Engineer: A tryptophan sits at the end of a helix in our target, an ESAT-6-like protein from Paenibacillus, on the edge of a long, largely helical site. We start from an 85-residue minibinder.

Target: MVSPGDISSAARKVHNEAMDLKNTERVFSRMLGGIDTWWKGQAGKAFAQDYNQQAKRAMERLYGEMENMKSGLDRLASEVRSADEQRRRKELLERQRKALK

Starting binder: DKKDKSFFFDSFRRRYAEFIKDADNPEKARRLLKALDKQLSAIVQALKRIIREIDAILKAFPESTEARDALKKDLRRLWKFFEGA

Computed backbone of the complex, before any changes:
């Protein structure tokens, strides 16, 4: 059975994956920033423009979906935790009822 | 249906392959291409890990709840993000 802690751990993993992808994107963007020094002319500019307009925006959408996933996992963990607490409360009350004999 | 690749990097890679052949510095062109392939690979592997984690969690909680159903919908949106191009 998966615990609330396991779900929260998965949320943390999603966050870390997004951070790793952002770092990889930063490395690539740094390389792209110097492209005009070795790729003169309109083709190099078009490549950089296409990346910034299309690939970078796609990456931002991806990061948004990953953050939504993290938030969804956190909500599920909270829901499971709440259900576990309510079940334990019911069990405690039943033990207390039986003990009053 | 071969939709496990990132469409935006596959399409982008195809477009620039014609241009990068004519680059003034072939070594820098190869490094740029390798970095793009590394970024694509990182995205695909991250998604595979995330999908496996969430699939296992959803299987552990088969009862329909608002939070579970929302998470399943979010997972389908994430996967669909990489199917289309």
């Amino acid at each position: 059975m998966v615990s609330p802690g396991d779900i929260s751990s998965a949320a943390r993993k999603v966050h870390n994956e997004a951070m790793d992808l952002k770092n990889t994107e930063r490395v690539f963007s740094r390389m792209l920033g110097g492209i005009d020094t070795w790729w003169k002319g309109q083709a190099g500019k078009a490549f950089a423009q296409d990346y910034n307009q299309q690939a970078k925006r796609a990456m931002e959408r991806l990061y948004g979906e990953m953050e939504n996933m993290k938030s969804g996992l956190d909500r599920l963990a909270s829901e499971v935790r709440s259900a576990d607490e309510q079940r334990r409360r019911k069990e405690l009350l039943e033990r207390q009822r039986k003990a009053l004999k | 249906d071969k939709k496990d690749k990132s469409f935006f990097f596959d399409s982008f890679r195809r477009r620039y392959a014609e241009f990068i052949k004519d680059a003034d510095n072939p070594e820098k062109a190869r490094r740029l291409l390798k970095a793009l392939d590394k970024q694509l690979s990182a995205i695909v592997q991250a998604l595979k890990r995330i999908i496996r984690e969430i699939d296992a969690i959803l299987k552990a909680f088969p009862e329909s709840t608002e939070a579970r159903d929302a998470l399943k919908k979010d997972l389908r949106r994430l996967w669909k993000f990489f199917e289309g191009a």

Analyst: Every structure and outcome here is computed, with no binding measurements behind it.

Engineer: The first candidate substitutes F9→M, R49→Q, A60→Q and T65→N in the binder. How does it compare?

Analyst: The set is predicted to be harmful. Position 9 loses the target's A55 and M59, and neutral Q49 cannot keep the salt bridge to target E17. N65 also drops a hydrogen bond to target E79. The starting design stays.

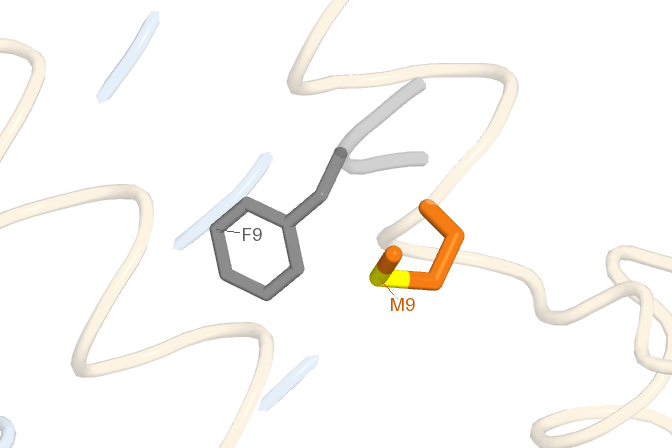
F9→M, with the old binder laid onto the new pose, old side chain gray and new orange; target residues, blue in close-ups, are too distant to appear. These views use one predicted model apiece and draw its polar contacts as dashes; the description keeps to bonds found in a majority of the models.

Engineer: What about A23→V, A29→G and L71→V?

Analyst: These are predicted to be helpful, and all carry forward into the best design so far. In binder helix 3, V71 trades the target's M69 for G72 and L76 while keeping L73, so a shorter branch may suit that patch. V23 stays against the target's tryptophans, W38 and W39, while G29 only grazes W38. No substitution can be credited alone.

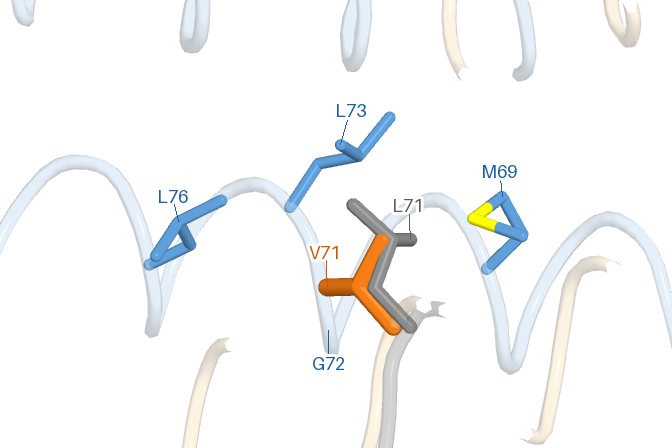
L71→V beside target M69, G72, L73 and L76.

Engineer: And R15→H, Y16→H, D22→E and K28→A?

Analyst: That candidate is predicted to be harmful. In binder helix 1, H15 loses the salt bridge to target D50. H16 still hydrogen-bonds to D50's side chain, but gives up its backbone and the contacts with target Y51 and A55.

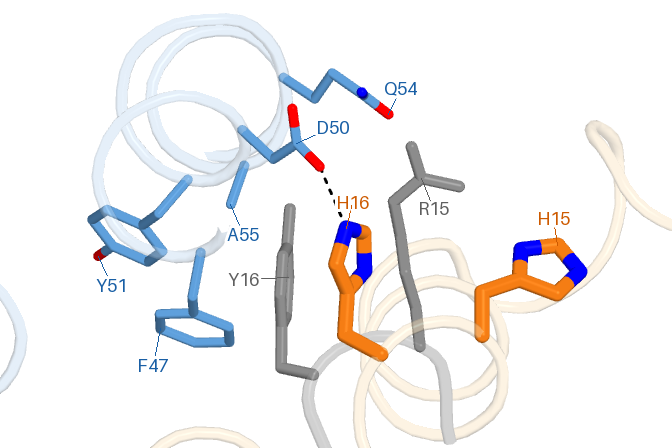
Y16→H and R15→H near target F47, D50 and Y51.

Engineer: Suppose we take F19→Y, I43→M and L75→F?

Analyst: They are predicted to be harmless, though no gain, so none is kept. Y19 meets the target's A46, F47 and D50 just as phenylalanine does. M43 keeps a hydrophobic chain against target L21 and M59, and position 75 remains peripheral.

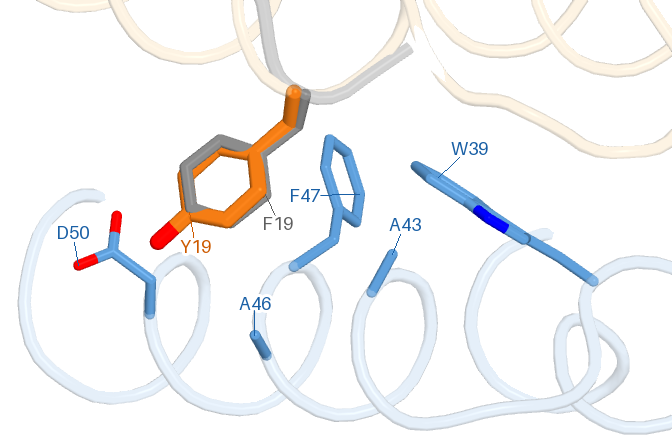
F19→Y beside target A46, F47 and D50.

Engineer: How about A35→P, Q39→E, I43→M and R49→N?

Analyst: This is predicted to be very harmful. E39 loses the hydrogen bond to target Y51 and brings a negative charge near target E25. P35 leaves the target's F28 and M31 and may distort binder helix 2. The salt bridge from position 49 goes too.

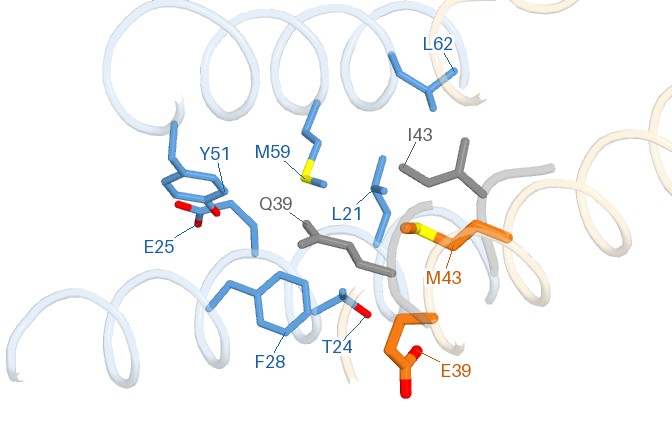
Q39→E and I43→M near target L21, E25, Y51 and M59.

Engineer: What do S6→K, F19→M, R31→E and D74→L do?

Analyst: Together they are predicted to be helpful, and all join the best design so far. D74 puts a negative charge near target E65; leucine removes that likely repulsion and rests against target N68 and M69. M19 keeps target A46 and F47, while K6 and E31 make little or no contact. Position 74 offers a plausible explanation, but is not isolated.

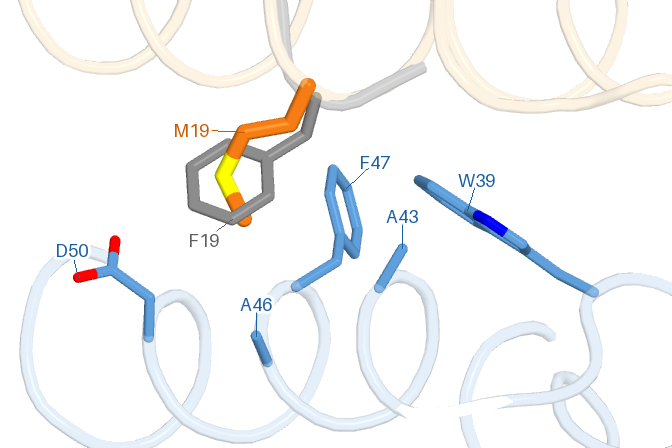
F19→M near target A46, F47 and D50.

Engineer: And Q39→F, T65→S and F81→M?

Analyst: The combination is predicted to be harmful. F39 adds contact with target F28, but its ring cannot hydrogen-bond to target Y51. S65 keeps its bond to target E79 and M81 still meets target L62, so suspicion falls mainly on position 39.

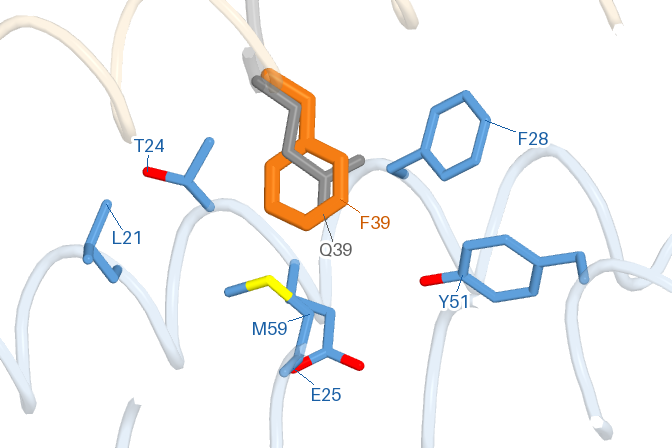
Q39→F near target T24, F28 and Y51.

Engineer: What if Q39→F comes with L75→V and R77→K?

Analyst: That is also predicted to be harmful. K77 preserves the salt bridge to target E65, and V75 settles against target M69. The bond to target Y51 is again missing, which strengthens the suspicion.

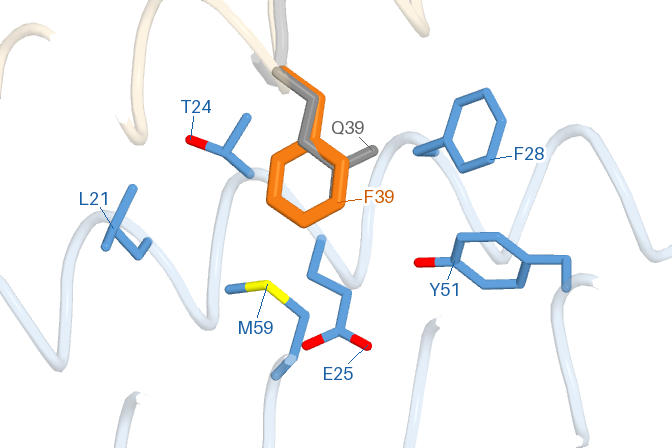
Q39→F beside target E25, Y51 and M59.

Engineer: How do F9→Y, I54→R and F61→I fare?

Analyst: They are predicted to be strongly harmful. I54 lies against the target's hydrophobic M69 and L73, probably a poor home for a charge, and arginine only brushes M69. Y9 loses its target contacts, and the loop residue at 61 shifts from target V80 to V2.

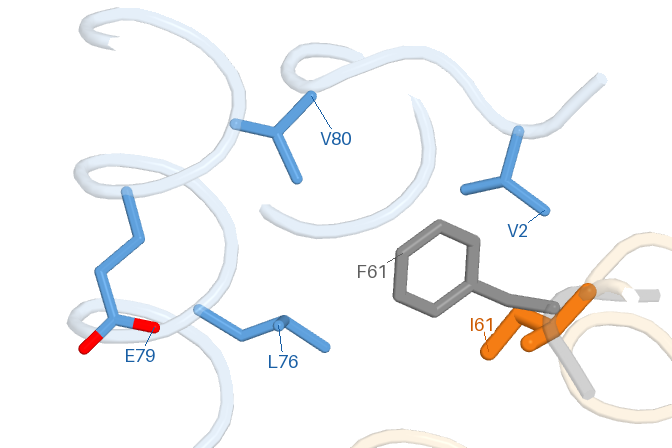
F61→I near target V2 and V80.

Engineer: And R15→K, F61→V and R77→K?

Analyst: These are predicted to be harmless, leaving the best design so far unchanged. Lysine keeps position 15 paired with target D50. V61 loosens from target V80, and K77 loses its salt bridge to target E65 this time, so both contacts seem dispensable.

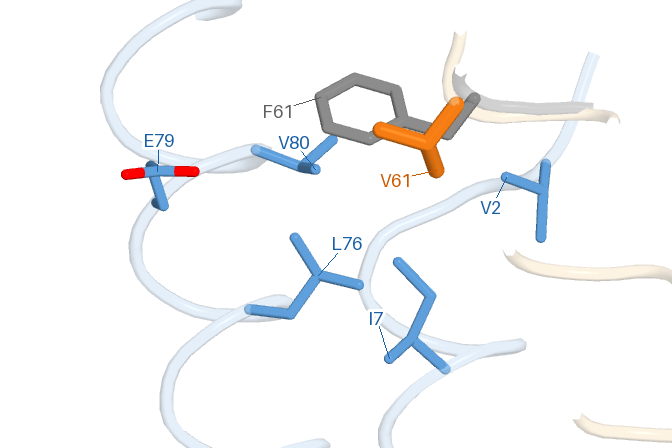
F61→V near target V2, I7, L76 and V80.

Engineer: What about F9→L, R15→W and A67→N?

Analyst: The net effect is predicted to be harmful. N67 gains a hydrogen bond to target E79, but L9 leaves the target's A58 and M59. W15 cannot form the salt bridge to target D50, and binder Y16 loses its bonds to D50 too.

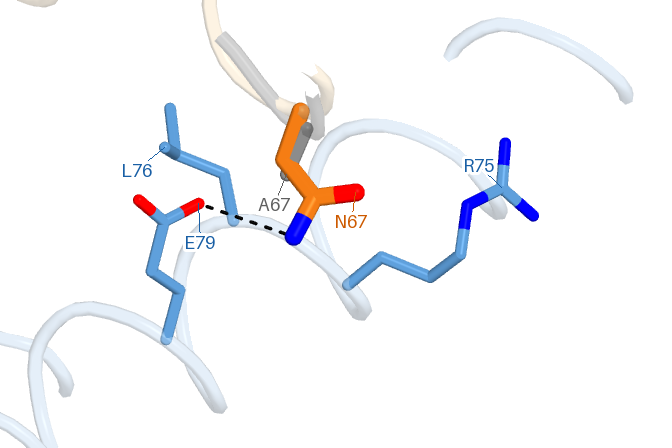
A67→N beside target R75, L76 and E79.

Engineer: Consider F8→L, Y16→W, E31→P and Q39→R.

Analyst: That is predicted to be severely harmful. R39 finds a salt bridge with target D20 but abandons target Y51 and M59. The bulkier W16 loses Y51 and the backbone bond to target D50. Proline may also disturb binder helix 2.

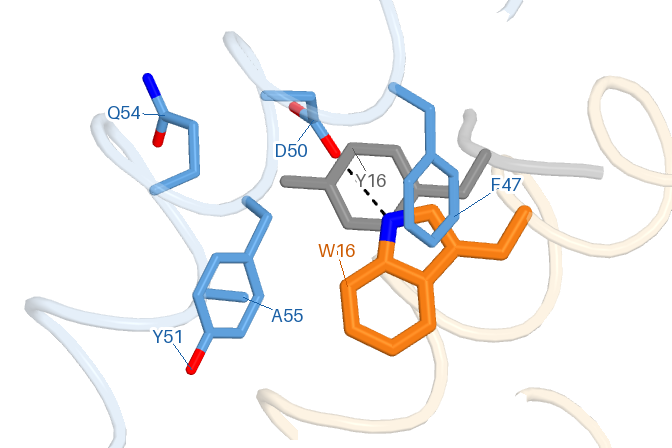
Y16→W near target F47, D50, Y51 and A55.

Engineer: And Q39→L, E53→M and I54→A?

Analyst: This candidate is predicted to be very harmful. Leucine is near glutamine in size but cannot hydrogen-bond to target Y51. Neutral M53 loses the salt bridge to target K13, and the small A54 no longer reaches target L73.

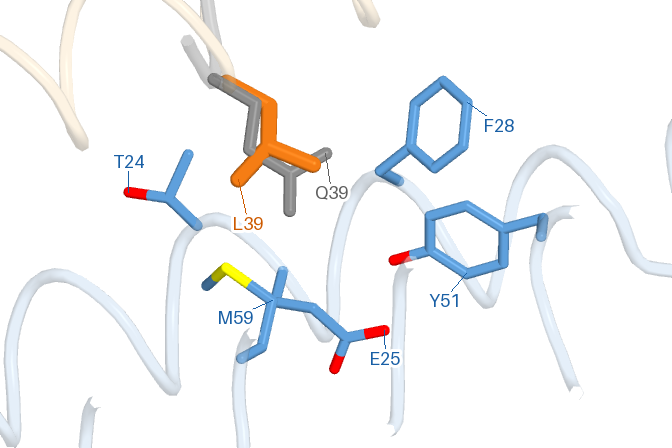
Q39→L near target T24, F28 and Y51.

Engineer: What follows from Y16→F, V23→Q, L40→F and I54→Y?

Analyst: The result is predicted to be strongly harmful. Without a hydroxyl, F16 loses its hydrogen bonding to target D50. Y54 keeps target M69 and L73 and even bonds to M69's backbone, so contacts alone show no fault there. Q23 keeps the target's tryptophans, and F40 makes no lasting contact.

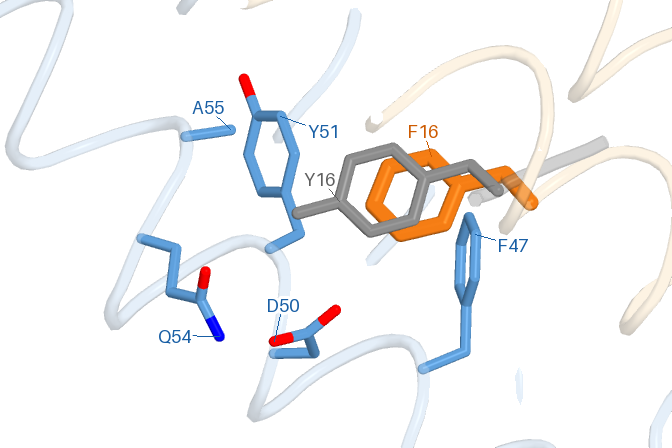
Y16→F near target F47, D50 and Y51.

Engineer: How about A35→W, E53→Y, I57→L and F81→I?

Analyst: They are predicted to be harmful, despite added contacts, such as W35 with target V27 and L57 with target V2 and D6. Y53 trades the salt bridge to target K13 for a hydrogen bond to target E17. Binder Q39 also switches from target Y51 to other partners, perhaps displaced by the nearby tryptophan.

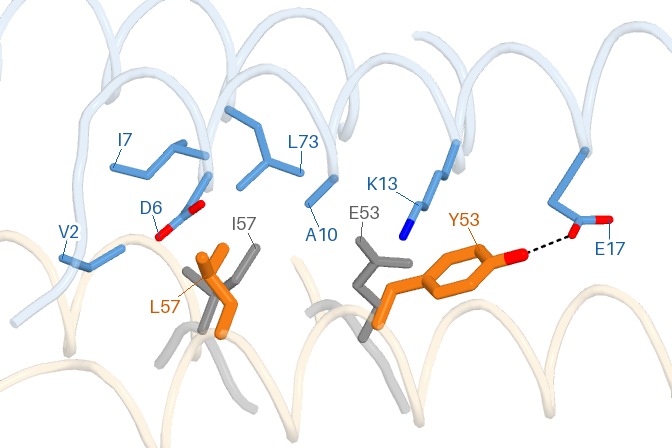
I57→L and E53→Y near target I7, K13 and E17.

Engineer: And K28→R, I43→V and L47→R?

Analyst: The set is predicted to be very harmful. R28 keeps target W38, but the shorter V43 loses target L21, and R47 leaves target L62. This hydrophobic stretch probably suits neither a gap nor a charge.

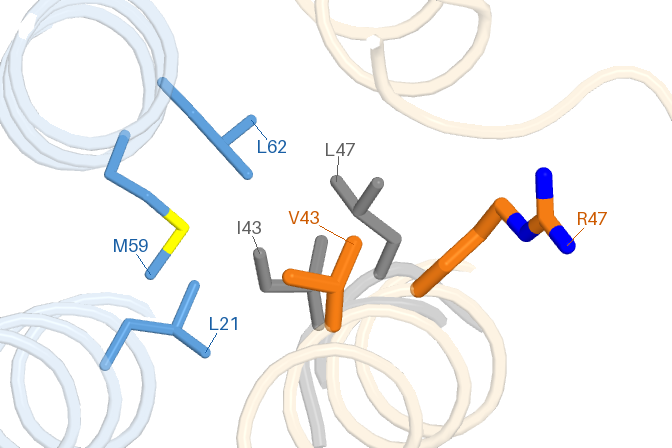
I43→V and L47→R near target L21, M59 and L62.

Engineer: What of V23→L, Q39→V and L40→W?

Analyst: These are predicted to be harmful. L23 keeps the target's W38 and W39, while W40 finds no stable partner. V39 touches target T24, F28 and M59, but has no polar group for Y51.

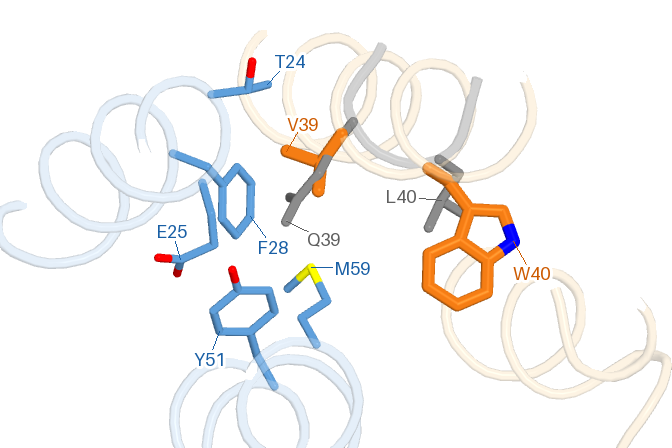
Q39→V and L40→W near target T24, F28, Y51 and M59.

Engineer: Which design comes out best?

Analyst: The one combining A23→V, A29→G and L71→V with S6→K, F19→M, R31→E and D74→L. It is predicted to be far better than the start, with a confidently modelled interface.

Final binder: DKKDKKFFFDSFRRRYAEMIKDVDNPEKGRELLKALDKQLSAIVQALKRIIREIDAILKAFPESTEARDAVKKLLRRLWKFFEGA

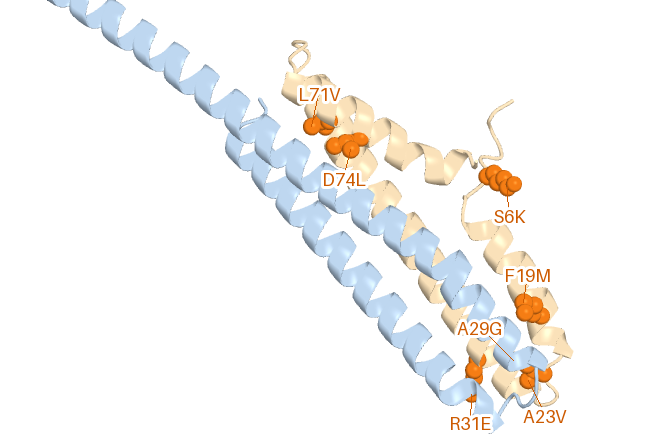
The final complex, target pale blue and binder pale orange, with side chains that differ from the start as orange spheres.

Engineer: So what does this target want?

Analyst: The predictions favor hydrophobic contact along the site, with well-placed polar partners, though grouped substitutions make each assignment an inference. On the binder, they favor phenylalanine at 9 against target A58 and M59, medium-sized hydrophobic chains at 43 and 47 by target L62, and isoleucine at 54 against target M69 and L73. Valines at 23 and 71 appear to suit the target's tryptophans and L76, respectively, and leucine at 74 avoids an acid beside target E65.

The favored polar pairings are binder Q39 with target Y51, binder Y16 and a positive residue at 15 with target D50, binder R49 with target E17, and binder E53 with target K13. Positions 19, 61 and 77 look more tolerant. The predictions argue against charges on the hydrophobic patches, prolines in helix 2, and trading these polar pairings for extra bulk.